A nanobody against an SH3 domain-containing protein from Xanthomonadales

The surface this nanobody covers combines an acidic loop, strands bearing two tryptophans, and a short loop with a leucine. It belongs to an SH3 domain-containing protein from Xanthomonadales. All structures and outcomes here are model predictions rather than experimental results.

Target sequence: MLRAITGTVTRDVDAEDALPLTLQAGDQVRVGQAHPDWPDYFWCDDGGLCAGWVPRSVLQITGMLGIAKVEYCSNHLSARAGDPVRIMWKGDGFPSIWCENRDGDRGWIPYDALDIPPDQGVETQ

Starting nanobody: QVQLQESGGGSVQAGGSLKLSCAASGRALSKLSVGWFRQAPGQDREFVATISRRRRTKYADSVKGRFTISRDNAKNTGYLQMNSLKPEDTAVYYCAAAPGGLFTDEEFYRYWGQGTQVTVSS

Predicted complex (target, then binder):
């Protein structure tokens, strides 16, 4: 049984204006500059038209080459203060939370832009 | 794999105007951010303007109000309209493109043109 948790967006956020990366294990990216506020995130691109912020934990990095170790999607959602969102995944220590909006779109929202009900020790899959 | 070619540079007197163009190969430009950078002799390359896929823009303070960046995705071309030109605008101007973002740091730009000279005389 899937248990949905709804959070509320507390400030306006805008997604990066980029076609997102959708990585499978073994996929290659070029690893660029670190995120100014999230020191474990790098701006990566696929050598073509897709790009996004990728956490170091997703990559095996050698110089400017990154190999994805797991599946990862870089998509971020745009949202407005007051918007309800469904919490899909919340990683310990992650600066953002994987959410679904009312239109069914999925993507990351910074945790500091969300008000989430207290954790009851129950996680959904 | 995206190739960029600038055009429209030249000489003009102070107070004049020029419009630079940046033609891209293929039909990829509509999926990229477009930036303009410039480099005067003996100086580091500096940011001038950038425009996202959704036409959000940023400008360097030194050109704000005088320069306008735009794009025509149907023509696969970016533009920089430069008005009220000053001698300190003299530089080689470079078109650049990035897969997304609205970044002012040149390290985010993957594709670069060869540059076009703009000279503004007093």
């Amino acid at each position: 049984m899937l248990r949905a948790i709804t959070g509320t967006v507390t400030r306006d956020v805008d997604a990066e204006d980029a076609l997102p990366l959708t990585l499978q294990a073994g996929d290659q990216v070029r690893v660029g500059q670190a995120h100014p506020d999230w020191p474990d995130y790098f701006w990566c691109d696929d050598g073509g038209l897709c790009a996004g912020w990728v956490p170091r934990s997703v990559l095996q990095i050698t110089g400017m080459l990154g190999i994805a170790k797991v599946e990862y999607c870089s998509n971020h959602l745009s949202a407005r203060a007051g918007d309800p969102v469904r919490i899909m995944w919340k990683g310990d220590g992650f600066p953002s939370i994987w959410c679904e909006n009312r239109d069914g779109d999925r993507g990351w929202i910074p945790y500091d832009a969300l008000d989430i009900p207290p954790d009851q020790g129950v996680e959904t899959q | 794999q995206v190739q960029l070619q600038e055009s429209g540079g030249g000489s003009v007197q102070a107070g004049g105007s020029l419009k630079l163009s940046c033609a891209a190969s293929g039909r990829a430009l509509s999926k990229l951010s477009v930036g303009w950078f410039r480099q005067a002799p003996g100086q580091d390359r500096e940011f001038v303007a950038t425009i996202s896929r959704r036409r959000r823009t940023k400008y360097a303070d030194s050109v704000k109000g005088r320069f306008t960046i735009s794009r025509d995705n149907a023509k696969n071309t970016g533009y920089l309209q430069m008005n009220s030109l000053k001698p300190e605008d003299t530089a080689v101007y470079y078109c650049a493109a990035a897969p997304g973002g609205l970044f002012t740091d040149e390290e985010f730009y993957r594709y670069w043109g060869q540059g076009t000279q703009v000279t503004v005389s007093s």

Numbering is sequential along each chain, not by an antibody scheme. At the start, the binder's CDR1 rests on target L19 and L49, and its CDR2 gathers around target D17 in the acidic loop. CDR3 reaches across target R30, Q33, W43, D45 and W53. Each mutant is made from the current lead, initially this starting design.

We begin with A to V at position 28, R to Y at 53 and P to V at 99. This mutant is predicted to bind more tightly than the current lead. In CDR3, V99 keeps proline's contacts with target D45, L49 and A51 and adds a backbone hydrogen bond to W43, plausibly because valine has the amide hydrogen proline lacks. In CDR2, Y53 trades a salt bridge to target D17 for packing, while binder R56 gains one. Binder V28 still only grazes target L49. No edit can be credited alone, and all three carry forward.

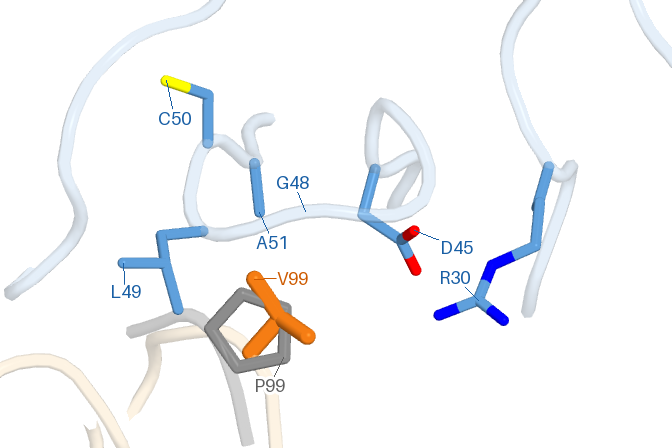
P to V at 99 near target D45, L49 and A51, with the old side chain gray, the new one orange and target residues blue. Only one of the repeated predictions is pictured each time, with dashes for its possible hydrogen bonds; some don't hold up in repeat predictions, and the text doesn't count them.

Next come S to N at position 52, R to K at 54 and R to T at 56. This mutant should come out far behind the current lead. Binder N52 keeps the hydrogen bond to target D17, but K54 loses its salt bridge, and T56 gives up arginine's links to D14, A15 and D17. Removing so much charge pairing from an acidic loop is a likely cause.

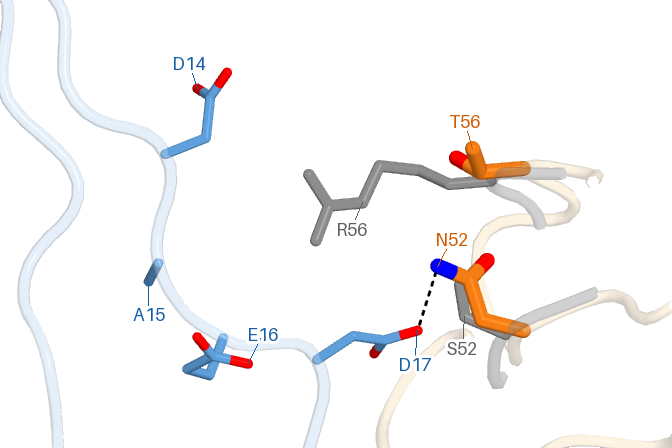
R to T at 56 and S to N at 52, beside target D14, A15 and D17.

Take Y to I at position 53 with F to V at 103. The mutant shows far poorer predicted binding. It has no reliable pose, so we can only reason from the old contacts. Binder Y53 lies on target D17 and A18, and F103 on W43 and W53. Valine may be too small to cover two tryptophans.

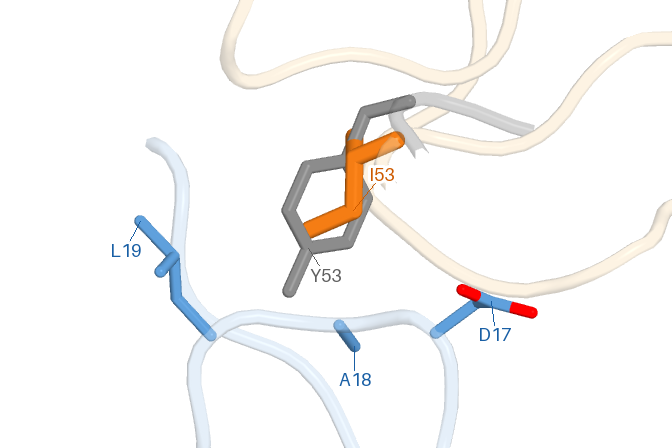
Y to I at 53, beside target D17, A18 and L19.

Now consider S to D at position 52, Y to M at 53 and G to S at 101. The change greatly hurts modelled binding, and its placement is uncertain. In the current lead, all three positions touch target D17, G101 through a backbone hydrogen bond. An aspartate at 52 could repel the very carboxylate that serine bonds to.

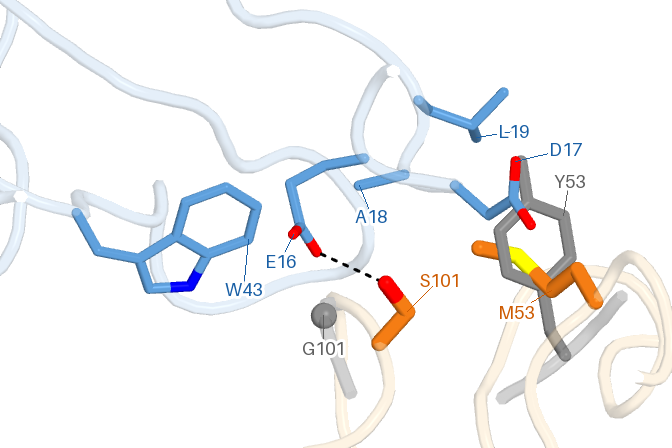
Y to M at 53 and G to S at 101, near target D17, A18 and W43.

Another mutant has V to T at position 28, Y to R at 53 and V to L at 99. One would expect it to bind about as tightly as the current lead, which stays. Binder R53 regains its salt bridge to target D17, while T28 makes no steady contact. Binder L99 packs where valine does but lacks the backbone bond to target W43. Gains and losses may cancel.

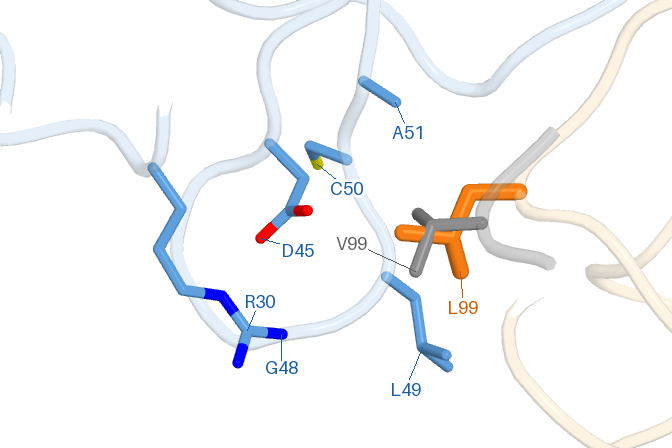
V to L at 99, near target D45, L49 and A51.

We turn to K to L at position 31, R to M at 56 and Y to N at 111. The mutant is predicted to bind far less tightly, with no dependable pose. In the current lead, K31 lies against target L19 and L49, and Y111 only brushes R30. Methionine cannot reproduce the salt bridges of binder R56, which offers one explanation.

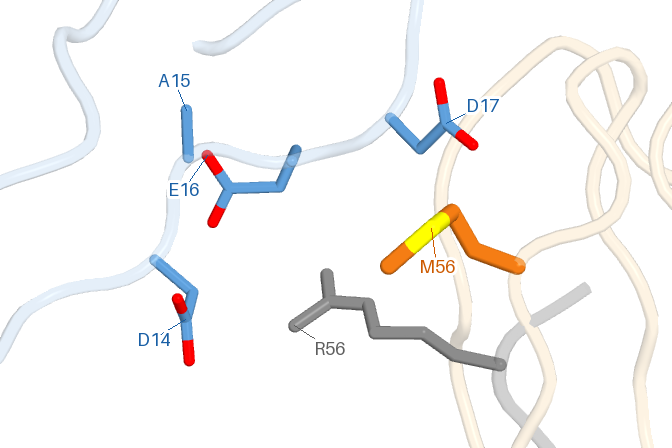
R to M at 56, beside target D14, A15 and D17.

If Y to G at position 53 and F to Y at 108 are tested together, they should come out far behind. The model cannot place this mutant with confidence. Glycine removes the side chain lying on target D17 and A18, and tyrosine adds a hydroxyl to a ring nestled against target Q33, W43 and W53. Either could be costly.

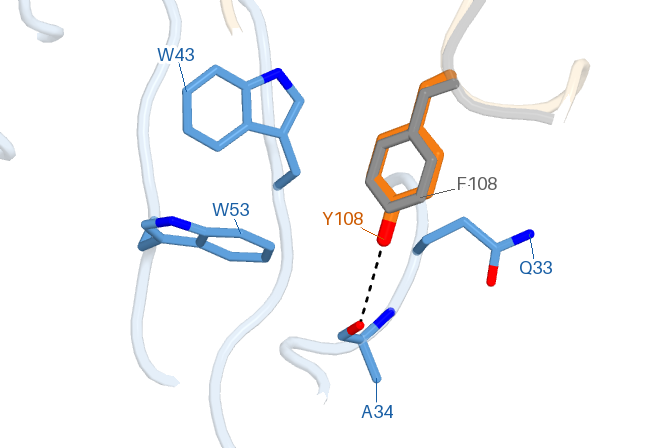
F to Y at 108, beside target Q33, W43 and W53.

The mutant with R to K at position 54, R to H at 56 and G to D at 101 shows much poorer predicted binding. No convincing pose emerges. All three original residues engage target D17. Histidine is short and mostly uncharged, and aspartate brings negative charge toward the acidic loop, so the electrostatic match probably suffers.

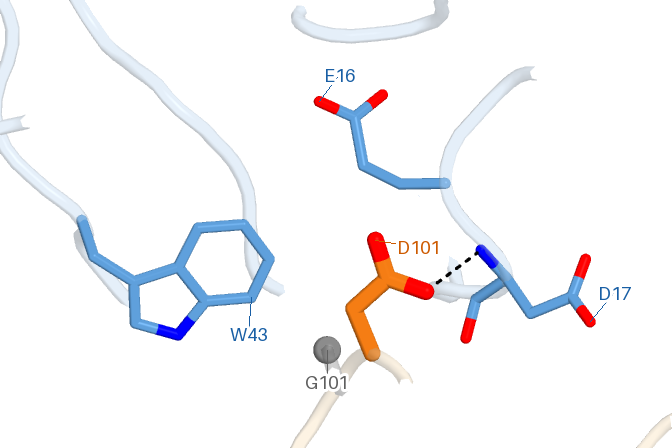
G to D at 101, near target E16, D17 and W43.

Pair R to G at position 56 with F to L at 108. The change sharply hurts modelled binding and leaves the pose unresolved. Glycine cannot reach the target aspartates as arginine does, and leucine offers no flat ring to target W43 and W53. Two separate patches may be weakened at once.

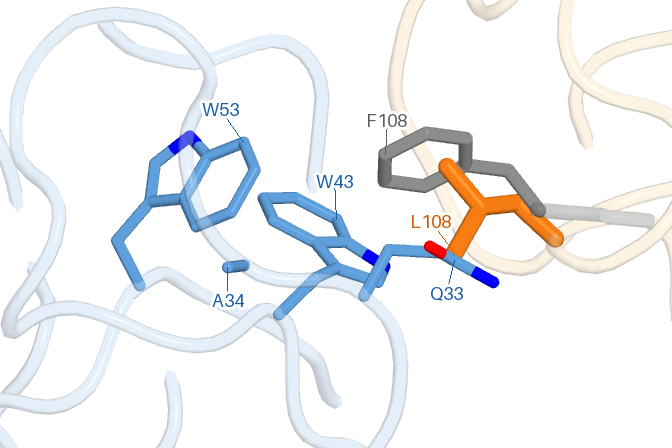
F to L at 108, beside target Q33, W43 and W53.

With L to V at position 32 and G to I at 100, one would expect far weaker binding. The model finds no trustworthy arrangement. Binder L32 only skims target L49, and G100 skims D17, A18 and W43, so lost contacts explain little. Isoleucine might crowd the interface or distort CDR3.

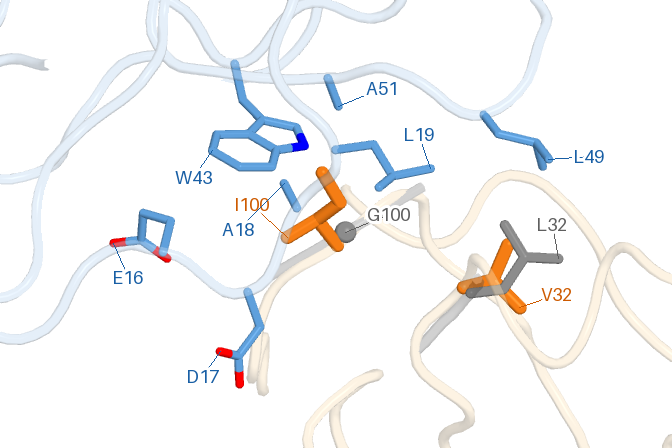
G to I at 100 and L to V at 32, laid onto the earlier design's pose near target D17, W43 and L49.

Next are L to F at position 32, F to A at 108 and Y to L at 111. This mutant is predicted to bind less tightly than the current lead. Binder F32 gains packing on target L49, but A108 leaves both tryptophans and hardly reaches Q33, and L111 has no steady contact. Binder R54 also loses its salt bridge. The missing ring at 108 probably outweighs the new one at 32.

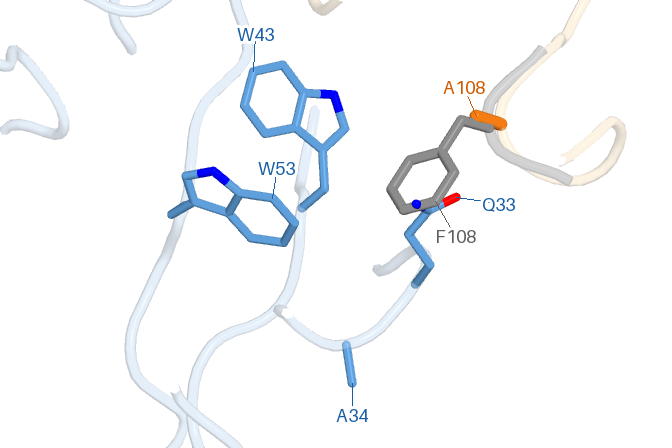
F to A at 108, beside target Q33, W43 and W53.

Combine F to K at position 108 with R to G at 110. The mutant should finish far behind, and its pose is unreliable. Lysine puts a charge where a ring meets the target tryptophans. Glycine removes an arginine that pairs with target D45 and lies along R30 despite their like charges. Both losses could matter.

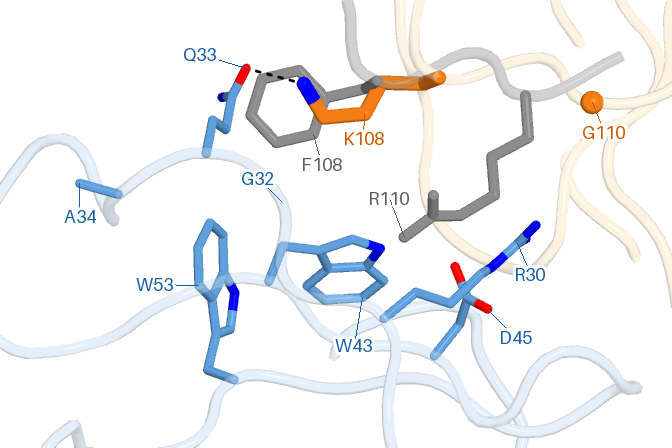
F to K at 108 and R to G at 110, near target R30, W43, D45 and W53.

The mutant with Y to I at position 53 and Y to D at 111 shows essentially unchanged predicted binding, and the current lead stays. Binder I53 covers target D17, A18 and L19, while D111 loses only a glancing contact with R30. Since isoleucine is tolerated here, F to V at 103 becomes the likelier cause of the earlier loss in which it accompanied I53.

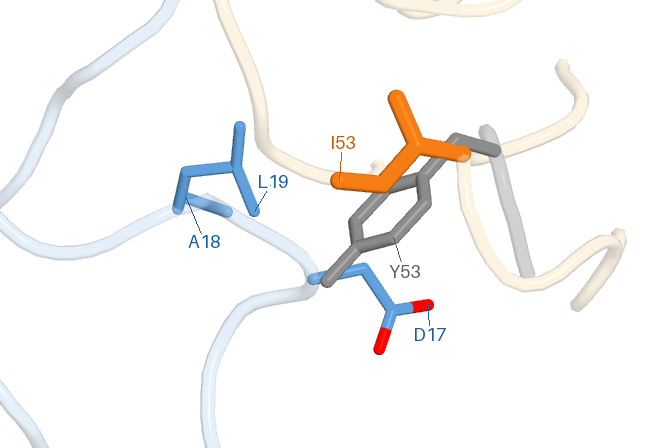
Y to I at 53, near target D17, A18 and L19.

Now take K to L at position 31 with V to M at 99. The change badly hurts modelled binding, leaving no credible pose. Methionine may fit poorly where valine meets target D45, L49 and A51. Yet both mutants with binder L31 fare badly, so the lysine lying on target L19 and L49 may matter too.

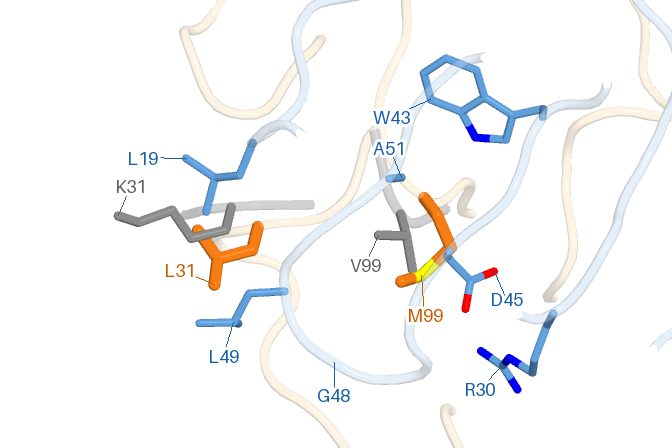
V to M at 99 and K to L at 31, near target L19, D45, L49 and A51.

For V to Y at position 99, E to N at 107 and Y to E at 111, one would expect weaker binding. Binder Y99 keeps the backbone bond and gains a hydrogen bond to target R30, but stops packing on L49 and A51. Binder N107 loses a hydrogen bond to target Q33, and E111 makes no steady contact. The lost nonpolar packing is a plausible cause.

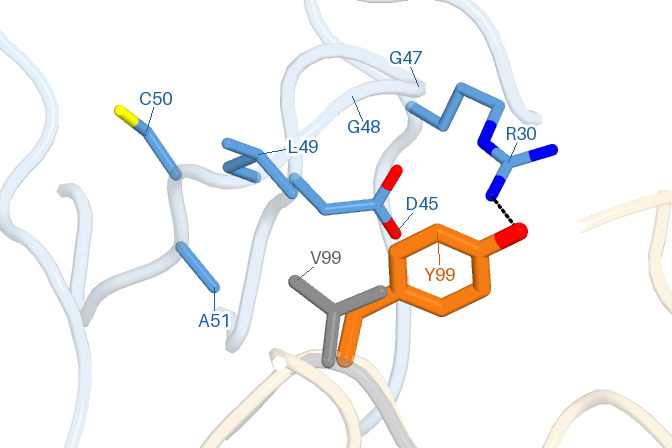
V to Y at 99, near target R30, D45, L49 and A51.

Consider K to R at position 31 with F to Q at 103. This mutant is predicted to bind far less tightly, and cannot be confidently placed. Arginine preserves the charge beside target L19 and L49, whereas glutamine replaces the ring on target W43 and W53 with a polar amide. The latter seems the larger disruption.

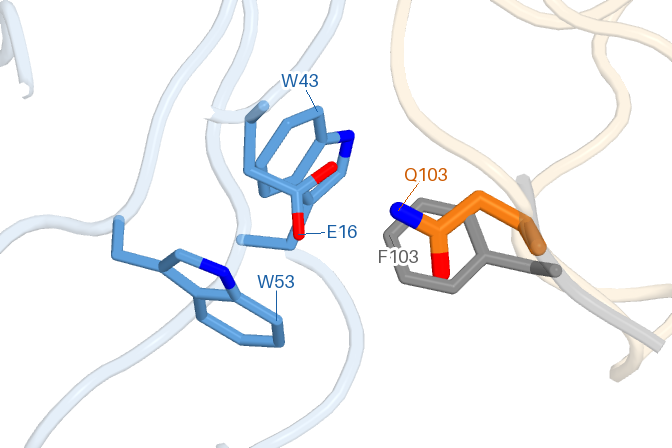
F to Q at 103, beside target E16, W43 and W53.

If R to G at position 56 and R to N at 110 are tested, the mutant should come out behind. Binder G56 and N110 barely reach target D17 and R30, respectively, and the salt bridges both arginines made are gone. A new hydrogen bond from binder R27 to the backbone of target G48 apparently does not compensate.

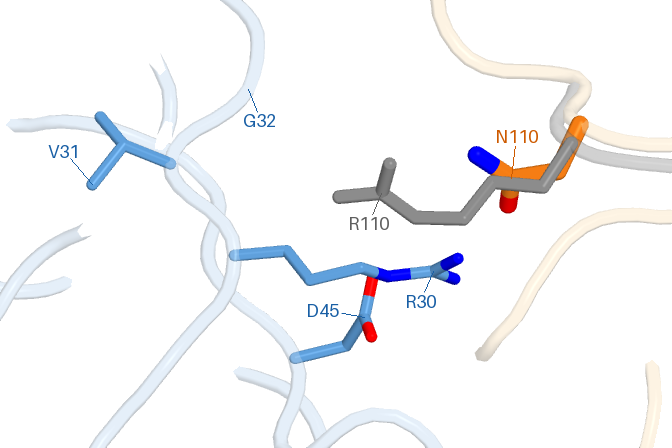
R to N at 110, beside target R30 and D45.

The mutant with R to K at position 54 and E to D at 107 shows better predicted binding. Binder K54 still packs on target D17 without the salt bridge, and D107 on target Q33 without the hydrogen bond, so the contacts do not explain the gain. Both edits carry forward. Lysine's presence here suggests that its companion edits drove the earlier losses.

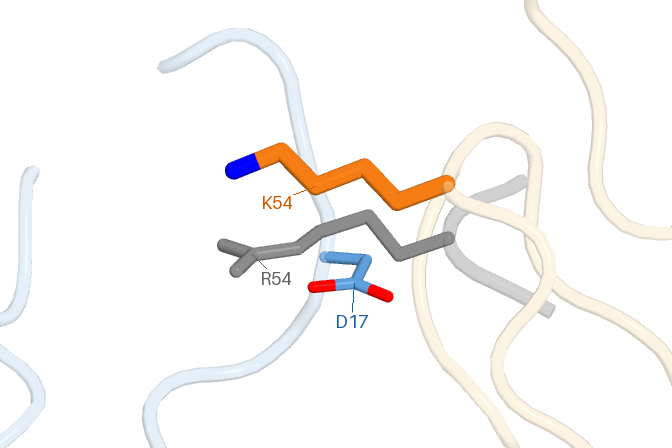
R to K at 54, beside target D17.

This mutant is the best design overall, carrying V28, Y53, K54, V99 and D107. It is predicted to bind far better than the start, with moderate confidence in the interface.

Final nanobody: QVQLQESGGGSVQAGGSLKLSCAASGRVLSKLSVGWFRQAPGQDREFVATISYKRRTKYADSVKGRFTISRDNAKNTGYLQMNSLKPEDTAVYYCAAAVGGLFTDEDFYRYWGQGTQVTVSS

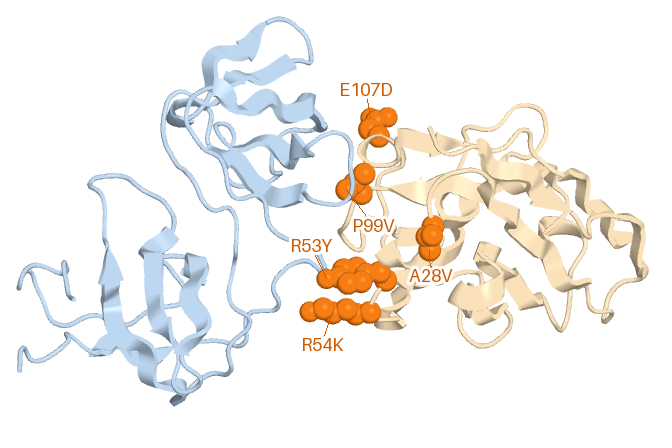
The final complex, with the target pale blue, the binder pale orange and side chains that differ from the start as orange spheres.

What does this target want? The predictions favor phenylalanines at binder positions 103 and 108 over target W43 and W53, and a medium-sized aliphatic residue at 99, valine or leucine, against L49 and A51. For the acidic loop they favor R56, supported by S52 and the backbone of G101, with glycine also kept at 100. They favor R110 opposite target D45 and K31 against L49. Binder positions 53 and 111 appear more forgiving.

Because edits come in groups, these preferences are inferences. The predictions argue against shrinking the two phenylalanines or making them polar, removing the arginines at 56 and 110, and placing acidic side chains at 52 or 101 beside target D17.